Interviewer: How does an antibody grip a surface where exposed aromatic rings lie among arginines, lysines and polar groups? That is the problem at this site on large ribosomal subunit protein uL22 from Candidatus Portiera aleyrodidarum.

The target is: MEVIAKLCGVRLSAQKARLVANQIRGKSVYKALEILKFSSKKAAYIIKKTLKSVISNAKNKGMKIEKLIIYRIWVNEGKSFKRILPRAKGRMDRILKRTCHINIIGK

The starting Fv is: VH: QVQLVQSGSELKKPGASVRISCKASGYTFTSYAMNWVRQAPGQGLEWMGWILTYLGESTYAQAFTGRFVFSLDTSVNTAYLQINSLEAGDTAVYYCARSDQNRPSALDYWGQGTLVTVSS VL: QSALTQPPSASGSPGQSVTISCTGTSSDVGFYYDVSWYQQHPGSAPKLIIYEVTKRASGVPDRFSGSKSGNTASLTVSGLQAEDEADYYCSSMGNNLYIVFGGGTKLTVL

This is the structural model for those sequences.
Amino acid sequence: MEVIAKLCGVRLSAQKARLVANQIRGKSVYKALEILKFSSKKAAYIIKKTLKSVISNAKNKGMKIEKLIIYRIWVNEGKSFKRILPRAKGRMDRILKRTCHINIIGK
Amino acid sequence: QVQLVQSGSELKKPGASVRISCKASGYTFTSYAMNWVRQAPGQGLEWMGWILTYLGESTYAQAFTGRFVFSLDTSVNTAYLQINSLEAGDTAVYYCARSDQNRPSALDYWGQGTLVTVSS
Amino acid sequence: QSALTQPPSASGSPGQSVTISCTGTSSDVGFYYDVSWYQQHPGSAPKLIIYEVTKRASGVPDRFSGSKSGNTASLTVSGLQAEDEADYYCSSMGNNLYIVFGGGTKLTVL
């Protein structure tokens, strides 16, 4: 039995998210939470939220959380947005805000 | 240099079984998922499923949840496809193809294909 | 699972550009930035040419480019050459987490 959680449109680059995803792929949800808890990376906080959704969905299906593993985790690139920051004397800066989609399958 | 080398073509009768091998080299076998793709004569590509080499766990597309079995031998970096109770409709070329764990839909290297012919 | 919709054929003369479409739904092509394209010459295995909608695989010439708008992805082959004559398949991952291929397009170089 599989459970799925997604977090879409997150303000985080896919490259940074994939580094954290690689650290937890294939691990038990308890081991993964431990790894994410002690990481100072923004991506770890965000992926932890998605993993908690997997755990909640598994509980709703009556699955044993003790045996739940991260079967698959991957990150899709999302849209990038140009943001315009006003500067003094009428000048404008353009910055690129990256997003991604985080996907986790628990089993 | 990444290579996926498949076993040779097979001629089988209905009701028999066949096992296709896909030997990987040139990369860390357990860092990529192995996909199986079917192509019937004159037809398009059909994704059969994958096996996650770091877990040995398979996901099958709906049409392939019965008679088709994926397996691994990590000691020789080889994936296997077994087809049981062969039917004439199983006549096809079968490909193995790997995908990056972060890019599951991008099949970046393919085996040469194995033709299985099922005839009475 | 329904295949993604591709035209069954396309053609162009050497040096021209040809665009092949791949139409899915809001749940696959329209949702994710995760469309791949494969080239298959007769008698050969498919070869990945584009992944993540726009990224060229290693060794693929820059005359191959990909794009997407809404539920439709496109492969453009510019500066068409004889060796581009092949079958082309798109693929995407849907919300059910299955990979789905398009029906394929035979590209003829006139």
């Amino acid at each position: 039995m599989e459970v799925i959680a997604k977090l879409c449109g997150v303000r985080l680059s896919a490259q940074k998210a994939r580094l954290v995803a690689n650290q937890i792929r294939g691990k038990s949800v308890y081991k993964a939470l431990e790894i994410l808890k002690f990481s100072s990376k923004k991506a770890a906080y965000i992926i932890k939220k998605t993993l908690k959704s997997v755990i909640s969905n598994a509980k709703n299906k009556g699955m044993k959380i003790e045996k739940l593993i991260i079967y698959r985790i991957w990150v899709n690139e999302g849209k990038s947005f140009k943001r315009i920051l006003p500067r003094a004397k009428g000048r404008m800066d353009r910055i690129l805000k990256r997003t991604c989609h985080i996907n986790i399958i628990g089993k | 240099q990444v290579q996926l080398v498949q076993s040779g073509s097979e001629l089988k009768k209905p009701g028999a079984s066949v096992r296709i091998s896909c030997k990987a080299s040139g990369y860390t076998f357990t860092s990529y998922a192995m996909n199986w793709v079917r192509q019937a004569p004159g037809q398009g590509l059909e994704w059969m499923g994958w096996i996650l080499t770091y877990l040995g766990e398979s996901t099958y597309a709906q049409a392939f949840t019965g008679r088709f079995v994926f397996s691994l031998d990590t000691s020789v970096n080889t994936a296997y496809l077994q087809i049981n109770s062969l039917e004439a409709g199983d006549t096809a070329v079968y490909y193995c193809a790997r995908s990056d764990q972060n890019r599951p839909s991008a099949l970046d290297y393919w085996g040469q294909g194995t033709l299985v012919t099922v005839s009475s | 699972q329904s295949a993604l919709t591709q035209p069954p054929s396309a053609s162009g003369s050497p040096g021209q550009s040809v665009t092949i479409s791949c139409t899915g739904t809001s749940s696959d092509v329209g949702f994710y930035y995760d469309v791949s394209w494969y080239q298959q010459h007769p008698g050969s295995a498919p070869k990945l040419i584009i992944y993540e909608v726009t990224k060229r695989a290693s060794g693929v010439p820059d005359r191959f480019s990909g794009s997407k708008s809404g539920n439709t992805a496109s492969l453009t082959v510019s500066g068409l050459q004889a060796e581009d004559e092949a079958d082309y398949y798109c693929s995407s991952m849907g919300n059910n987490l299955y990979i789905v291929f398009g029906g394929g397009t035979k590209l003829t170089v006139l």

Designer: All structures and effects here come from computation, not experiment. Binder residues carry HC or LC, for heavy or light chain, and all others are the target's. Numbering is sequential along each chain.

Interviewer: Take LC Ala57 to Pro, outside the interface, and LC Leu97 to Trp, where leucine touches Ile4, Trp74 and Ile105. Is this design worse than the start?

Designer: No, it is predicted to bind better, and both edits stay. The indole meets Ile4, Lys6 and Trp74. Its broad face may suit this patch, though the proline could contribute.

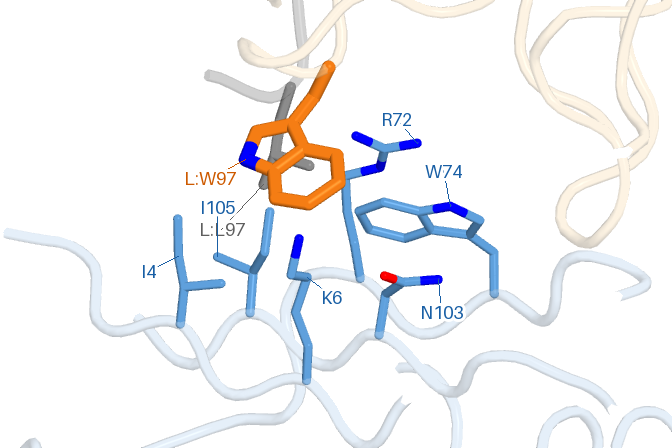
LC Leu97 to Trp, old side chain gray and new orange, with target Ile4, Lys6 and Trp74 in blue. In every panel, a dashed line is a polar contact in that particular model; the text follows the consensus of the predictions, so the two can differ.

Interviewer: HC Tyr54 rests on Arg25 and Gly26, while LC Tyr32 hydrogen-bonds to Lys6 and touches Asn76 and His101. With HC Tyr54 to Ser and LC Tyr32 to Glu, which way would binding move?

Designer: Downward, the prediction says. Serine makes no lasting contact and glutamate only grazes Lys79, so lost ring packing probably matters.

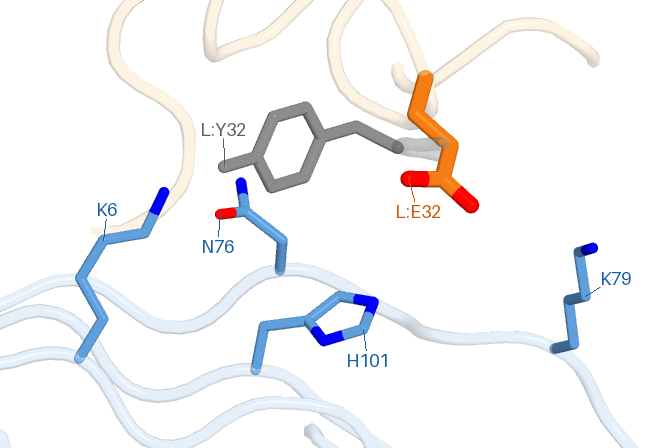
LC Tyr32 to Glu, with Lys6, Asn76, Lys79 and His101.

Interviewer: How do LC Thr54 to Asn, off the interface, and LC Trp97 to Tyr, against Ile4, Lys6 and Trp74, affect the favourability of binding?

Designer: It is computed to go up, and both are kept. Tyrosine retains Ile4 and Trp74, and its backbone hydrogen-bonds to Arg72. The smaller ring may let the loop settle.

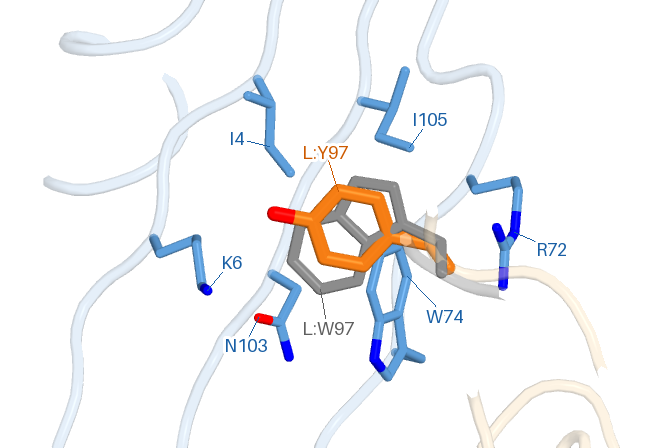
LC Trp97 to Tyr, with Ile4, Arg72 and Trp74.

Interviewer: LC Glu52 forms a salt bridge with Arg18, and LC Lys55 with Glu77. Would LC Glu52 to Lys and LC Lys55 to Asn make the binder stickier?

Designer: No, it is predicted to be far less sticky. No reliable pose emerges, but removing both charge pairs and placing lysine near Arg18 could explain it.

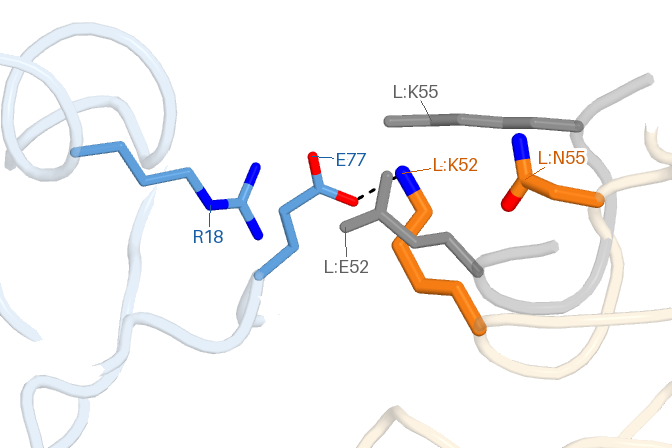
LC Glu52 to Lys and LC Lys55 to Asn, with Arg18 and Glu77.

Interviewer: Do LC Asn54 to Ser, clear of the target, and LC Tyr97 to Leu, at Ile4, Arg72 and Trp74, impair binding?

Designer: Yes, modelled binding is severely impaired. Leucine touches Trp74 and Ile105 but loses Ile4 and the Arg72 bond, again suggesting that a ring fits better.

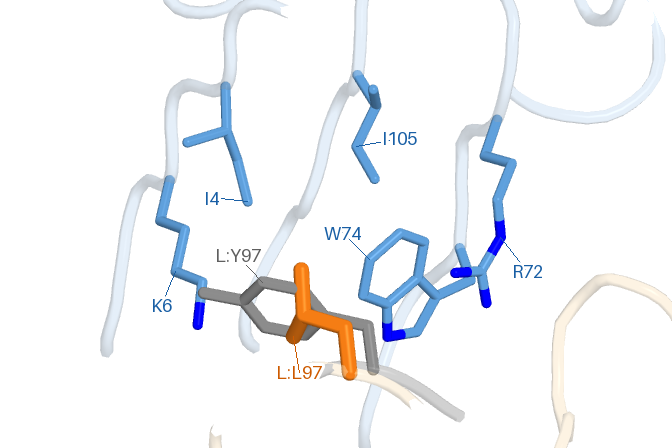
LC Tyr97 to Leu, with Ile4, Trp74 and Ile105.

Interviewer: LC Tyr32 now brushes Lys6, and LC Tyr33 skims Glu77 through Lys79. Assess whether LC Tyr32 to Leu and LC Tyr33 to Asn damage binding.

Designer: They do; predicted binding suffers greatly. Leucine reaches Asn76 and His101, and asparagine bonds to Glu77's backbone. However, hydrogen bonds from HC Asn102 to Val75 and from LC Tyr97 to Arg72 disappear, perhaps outweighing those gains.

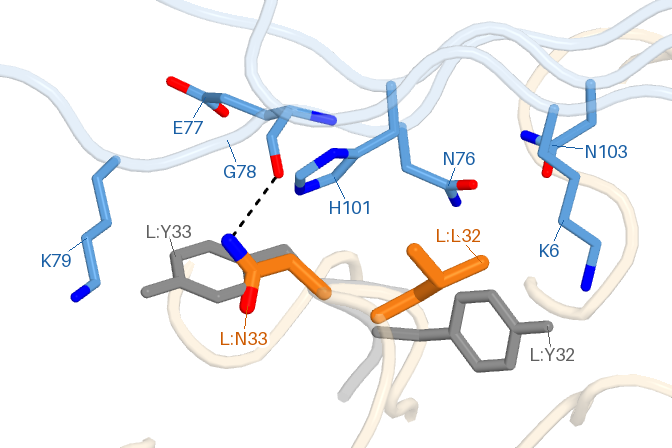
LC Tyr32 to Leu and LC Tyr33 to Asn, with Asn76, Glu77 and His101.

Interviewer: HC Glu57 lies against Tyr71 and pairs with Lys107. Is HC Glu57 to Ile, with LC Tyr97 to Lys at the Ile4 and Trp74 patch, worse than the best design so far?

Designer: Yes, it is predicted to be worse. Isoleucine keeps Tyr71 without the salt bridge, and lysine merely grazes the like-charged Arg72. Either change could be responsible.

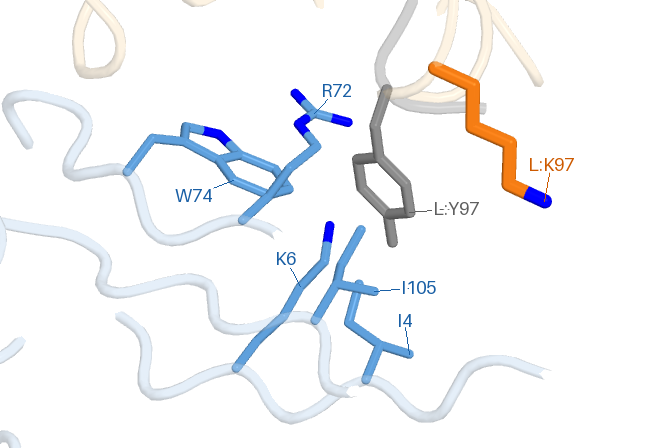
LC Tyr97 to Lys, with Ile4, Arg72 and Trp74.

Interviewer: HC Tyr54 touches Arg25 and Gly26 and bonds to Tyr71's backbone, while LC Tyr97 covers Ile4 and Trp74. Where would HC Tyr54 to Leu and LC Tyr97 to Arg move binding?

Designer: Downward, in the model. Leucine hardly reaches Arg25 and Gly26. Arginine finds a salt bridge with Glu2, apparently too little to replace two rings.

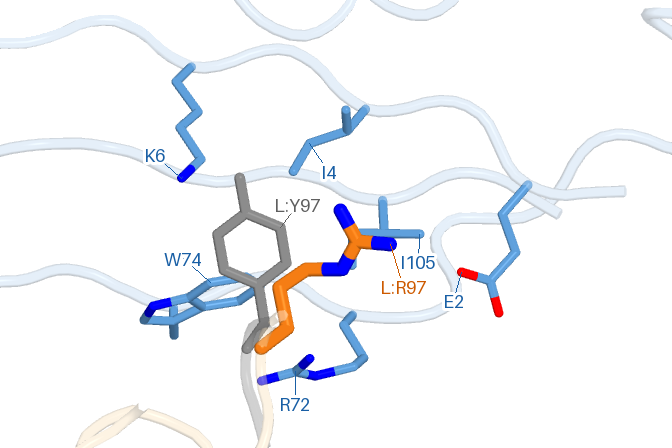
LC Tyr97 to Arg, with Glu2, Ile4 and Trp74.

Interviewer: LC Asp34 lightly contacts Asn76, and LC Met93 leans on Trp74. How does binding's favourability respond to LC Asp34 to Val and LC Met93 to Ile?

Designer: It is computed to fall sharply. Each replacement packs against the same partner, yet the Val75 and Arg72 hydrogen bonds vanish. Branching near the backbone may disturb neighbouring loops.

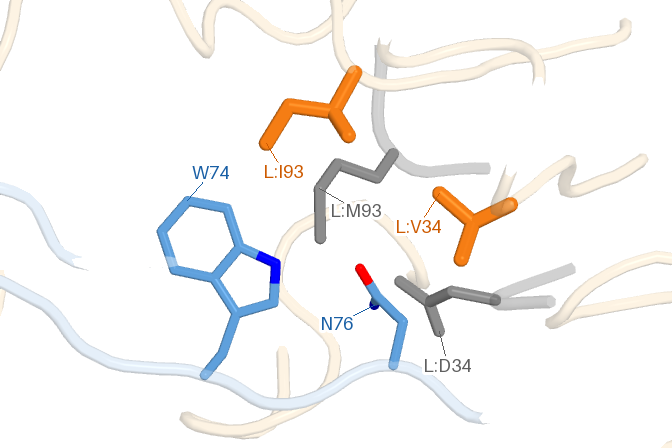
LC Asp34 to Val and LC Met93 to Ile, with Trp74 and Asn76.

Interviewer: Consider HC Glu57 to Asn, at Tyr71 and Lys107, and LC Phe31 to Trp, where phenylalanine just reaches Lys6. Is the binder likely to be stickier?

Designer: No, much less sticky, by prediction. The pose shifts and neither new residue holds a contact. Losing the Lys107 salt bridge may help unseat it.

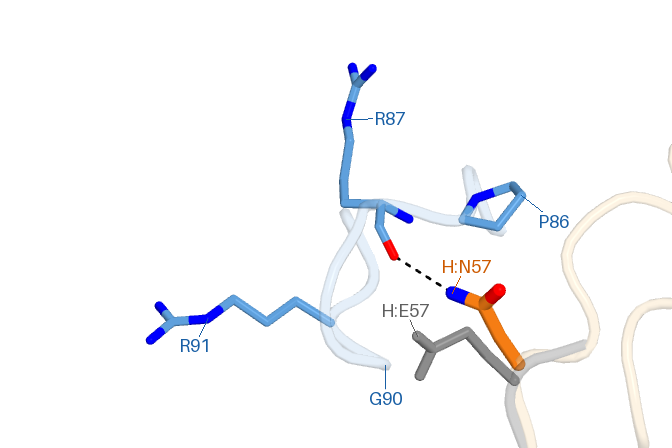
HC Glu57 to Asn, the old binder overlaid on the new pose, with Pro86, Arg87 and Arg91.

Interviewer: HC Gln101 touches Arg25. HC Asn102 touches Arg18 and hydrogen-bonds to Asn22, Arg25 and Val75's backbone. Do HC Gln101 to Trp and HC Asn102 to Leu impair binding?

Designer: Yes, heavy impairment is predicted, with no trustworthy pose. Leucine's side chain cannot make those bonds, and tryptophan may crowd the site.

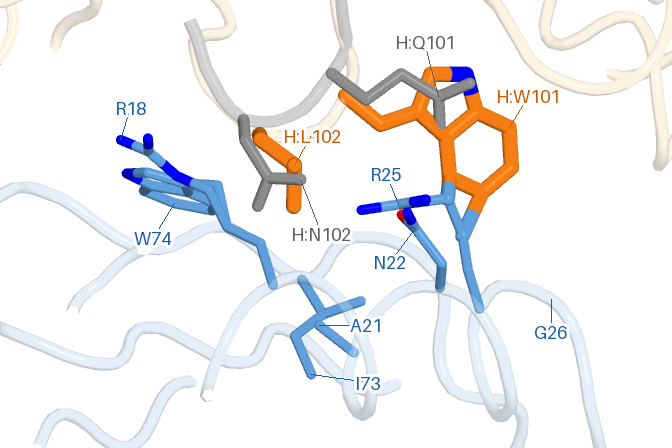
HC Gln101 to Trp and HC Asn102 to Leu, with Arg18, Asn22 and Arg25.

Interviewer: Assess whether HC Ala33 to Asp and LC Val29 to Asp, both at positions without stable contacts, damage binding.

Designer: They don't; predicted binding improves, and both carry forward. LC Asp29 only brushes Lys6 and HC Asp33 has no consistent partner, so contacts don't explain it. General attraction to this basic surface might.

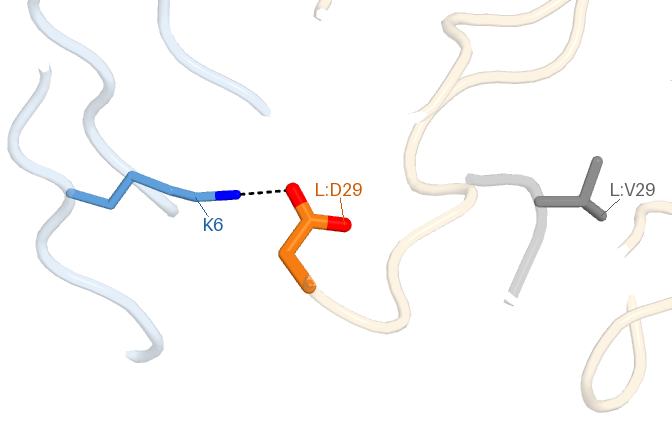
LC Val29 to Asp, the old binder overlaid on the new pose, with Lys6.

Interviewer: HC Leu55 sits against Gly26, Ile69 and Tyr71, and LC Tyr33 now against Asn76 and His101. Is a design with HC Leu55 to Tyr and LC Tyr33 to His worse?

Designer: Yes, far worse in the prediction. Both keep their partners and add hydrogen bonds, to Gly26's backbone and His101 respectively. But HC Tyr54 loses its contacts, possibly displaced by its larger neighbour.

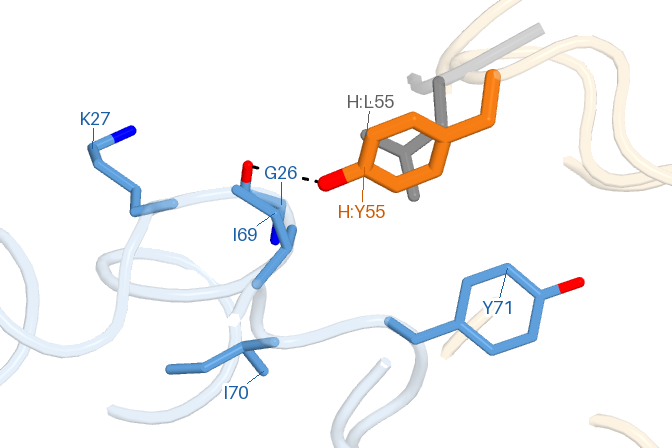
HC Leu55 to Tyr, with Gly26, Ile69 and Tyr71.

Interviewer: Suppose the best design so far acquires HC Tyr54 to Phe, at Arg25, Gly26 and Tyr71, and LC Tyr33 to Gln, at Asn76 and His101. Which way does binding go?

Designer: It is expected to go down. Phenylalanine loses its hold, suggesting the hydroxyl anchors that ring, and glutamine keeps only His101.

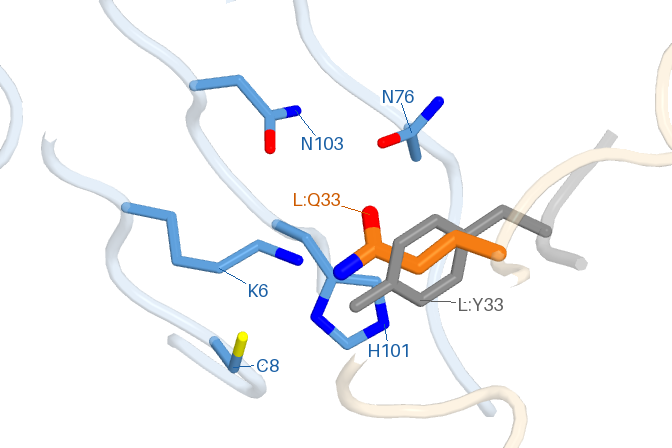
LC Tyr33 to Gln, with Asn76 and His101.

Interviewer: HC Trp50 lies on Arg72, and LC Lys55 pairs with Glu77. What do HC Trp50 to Gln and LC Lys55 to Arg do to binding's favourability?

Designer: It is computed to be about the same, and neither is adopted. Arginine preserves the salt bridge. Glutamine scarcely meets Arg72, but HC Leu52 now packs there, perhaps compensating.

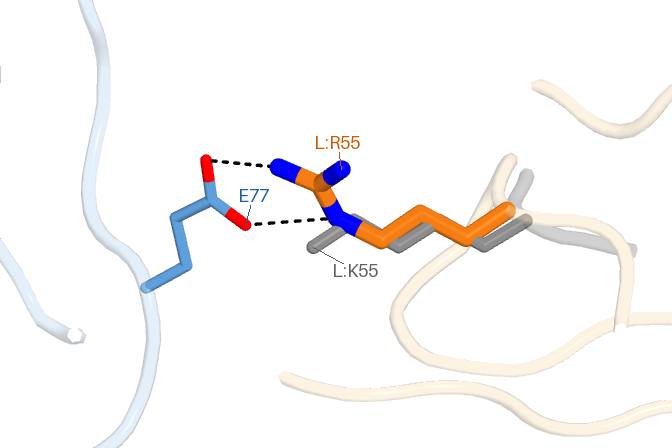
LC Lys55 to Arg, with Glu77.

Interviewer: Would HC Leu55 to Lys, at Gly26, Ile69 and Tyr71, and LC Asp29 to Val, beside Lys6, make it stickier?

Designer: No, it is modelled as far less sticky. Lysine retains only Ile69, valine holds nothing, and LC Tyr33 loses its packing. Poorer hydrophobic fit and a more positive charge may both count.

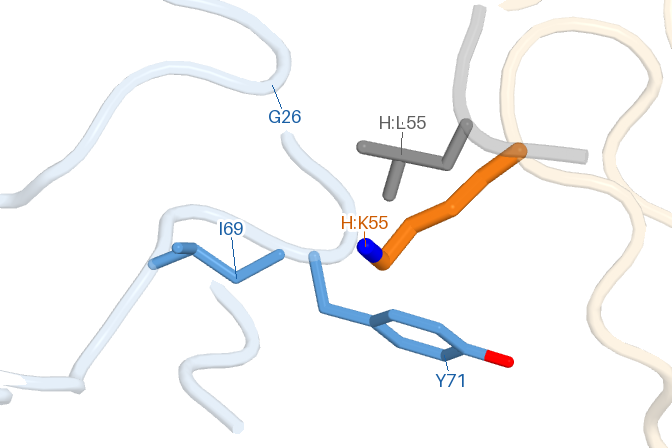
HC Leu55 to Lys, with Gly26, Ile69 and Tyr71.

Interviewer: Do HC Leu52 to Tyr, against Tyr71, and HC Asn102 to Tyr, at the bonds to Asn22, Arg25 and Val75, impair binding?

Designer: Yes, predicted binding drops steeply. The pose is too uncertain to read, but two bulky rings may not fit.

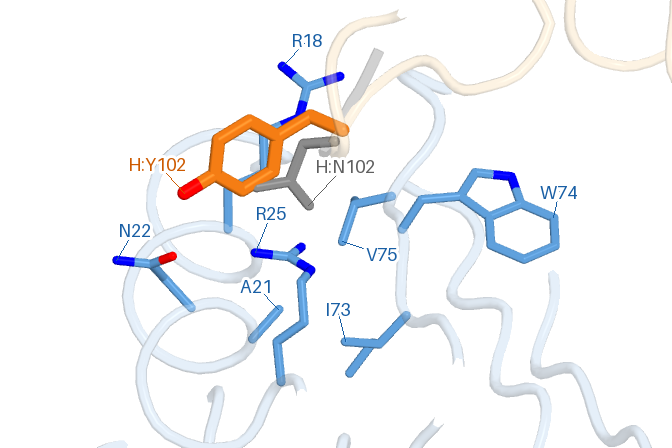
HC Asn102 to Tyr, with Asn22, Arg25 and Val75.

Interviewer: Assess whether HC Asn102 to Glu, in that same network, and LC Tyr33 to Phe, at Asn76 and His101, damage binding.

Designer: They do; modelled binding suffers. Glutamate bonds only to Asn22, and phenylalanine just skims Asn76. Even beside arginines, asparagine's geometry may matter more than negative charge.

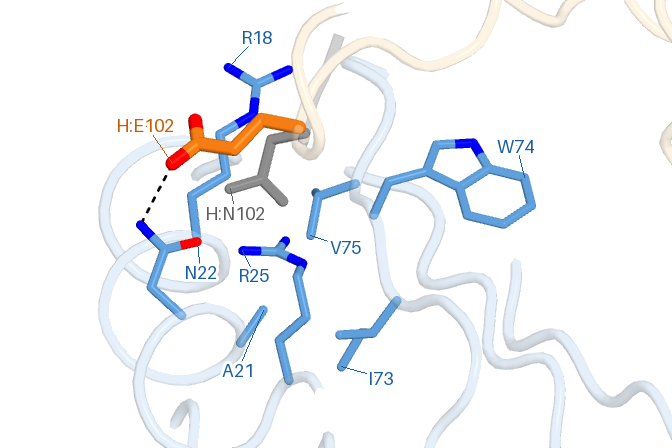
HC Asn102 to Glu, with Arg18, Asn22 and Arg25.

Interviewer: Which design is best overall?

Designer: The one carrying HC Asp33, LC Asp29, LC Asn54, LC Pro57 and LC Tyr97, predicted to bind far better than the start, with a confidently modelled interface.

Its sequence is: VH: QVQLVQSGSELKKPGASVRISCKASGYTFTSYDMNWVRQAPGQGLEWMGWILTYLGESTYAQAFTGRFVFSLDTSVNTAYLQINSLEAGDTAVYYCARSDQNRPSALDYWGQGTLVTVSS VL: QSALTQPPSASGSPGQSVTISCTGTSSDDGFYYDVSWYQQHPGSAPKLIIYEVNKRPSGVPDRFSGSKSGNTASLTVSGLQAEDEADYYCSSMGNNYYIVFGGGTKLTVL

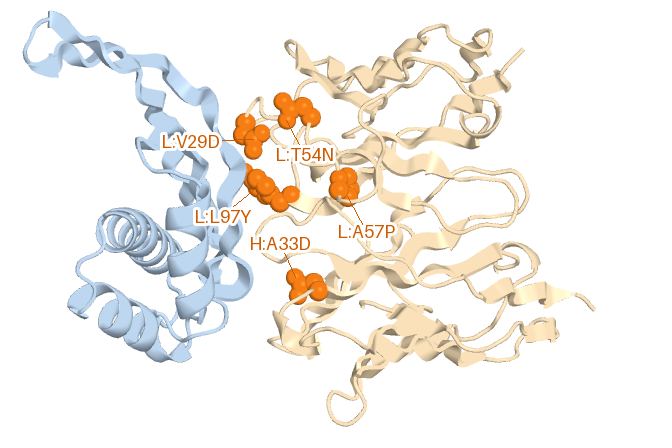
The final complex, target pale blue and binder pale orange, with side chains changed from the start as orange spheres.

Interviewer: What does this target want from a binder?

Designer: The edits come in pairs, so individual preferences are inferences. The predictions favor a ring at LC 97, preferably tyrosine, over Ile4 and Trp74, with LC Met93 alongside and LC Tyr33 and LC Asp34 at Asn76. Around Tyr71 they favor HC Tyr54 with its hydroxyl, flanked by leucines at HC 52 and HC 55. The compact amide of HC Asn102 links Asn22, Arg25 and Val75.

They also favor matched charges: HC Glu57 with Lys107, LC Glu52 with Arg18, and lysine or arginine at LC 55 with Glu77, plus aspartates at HC 33 and LC 29. They disfavor breaking those pairs, enlarging HC Asn102, putting a positive charge at LC 97, and gaining a local contact at the cost of established hydrogen bonds elsewhere.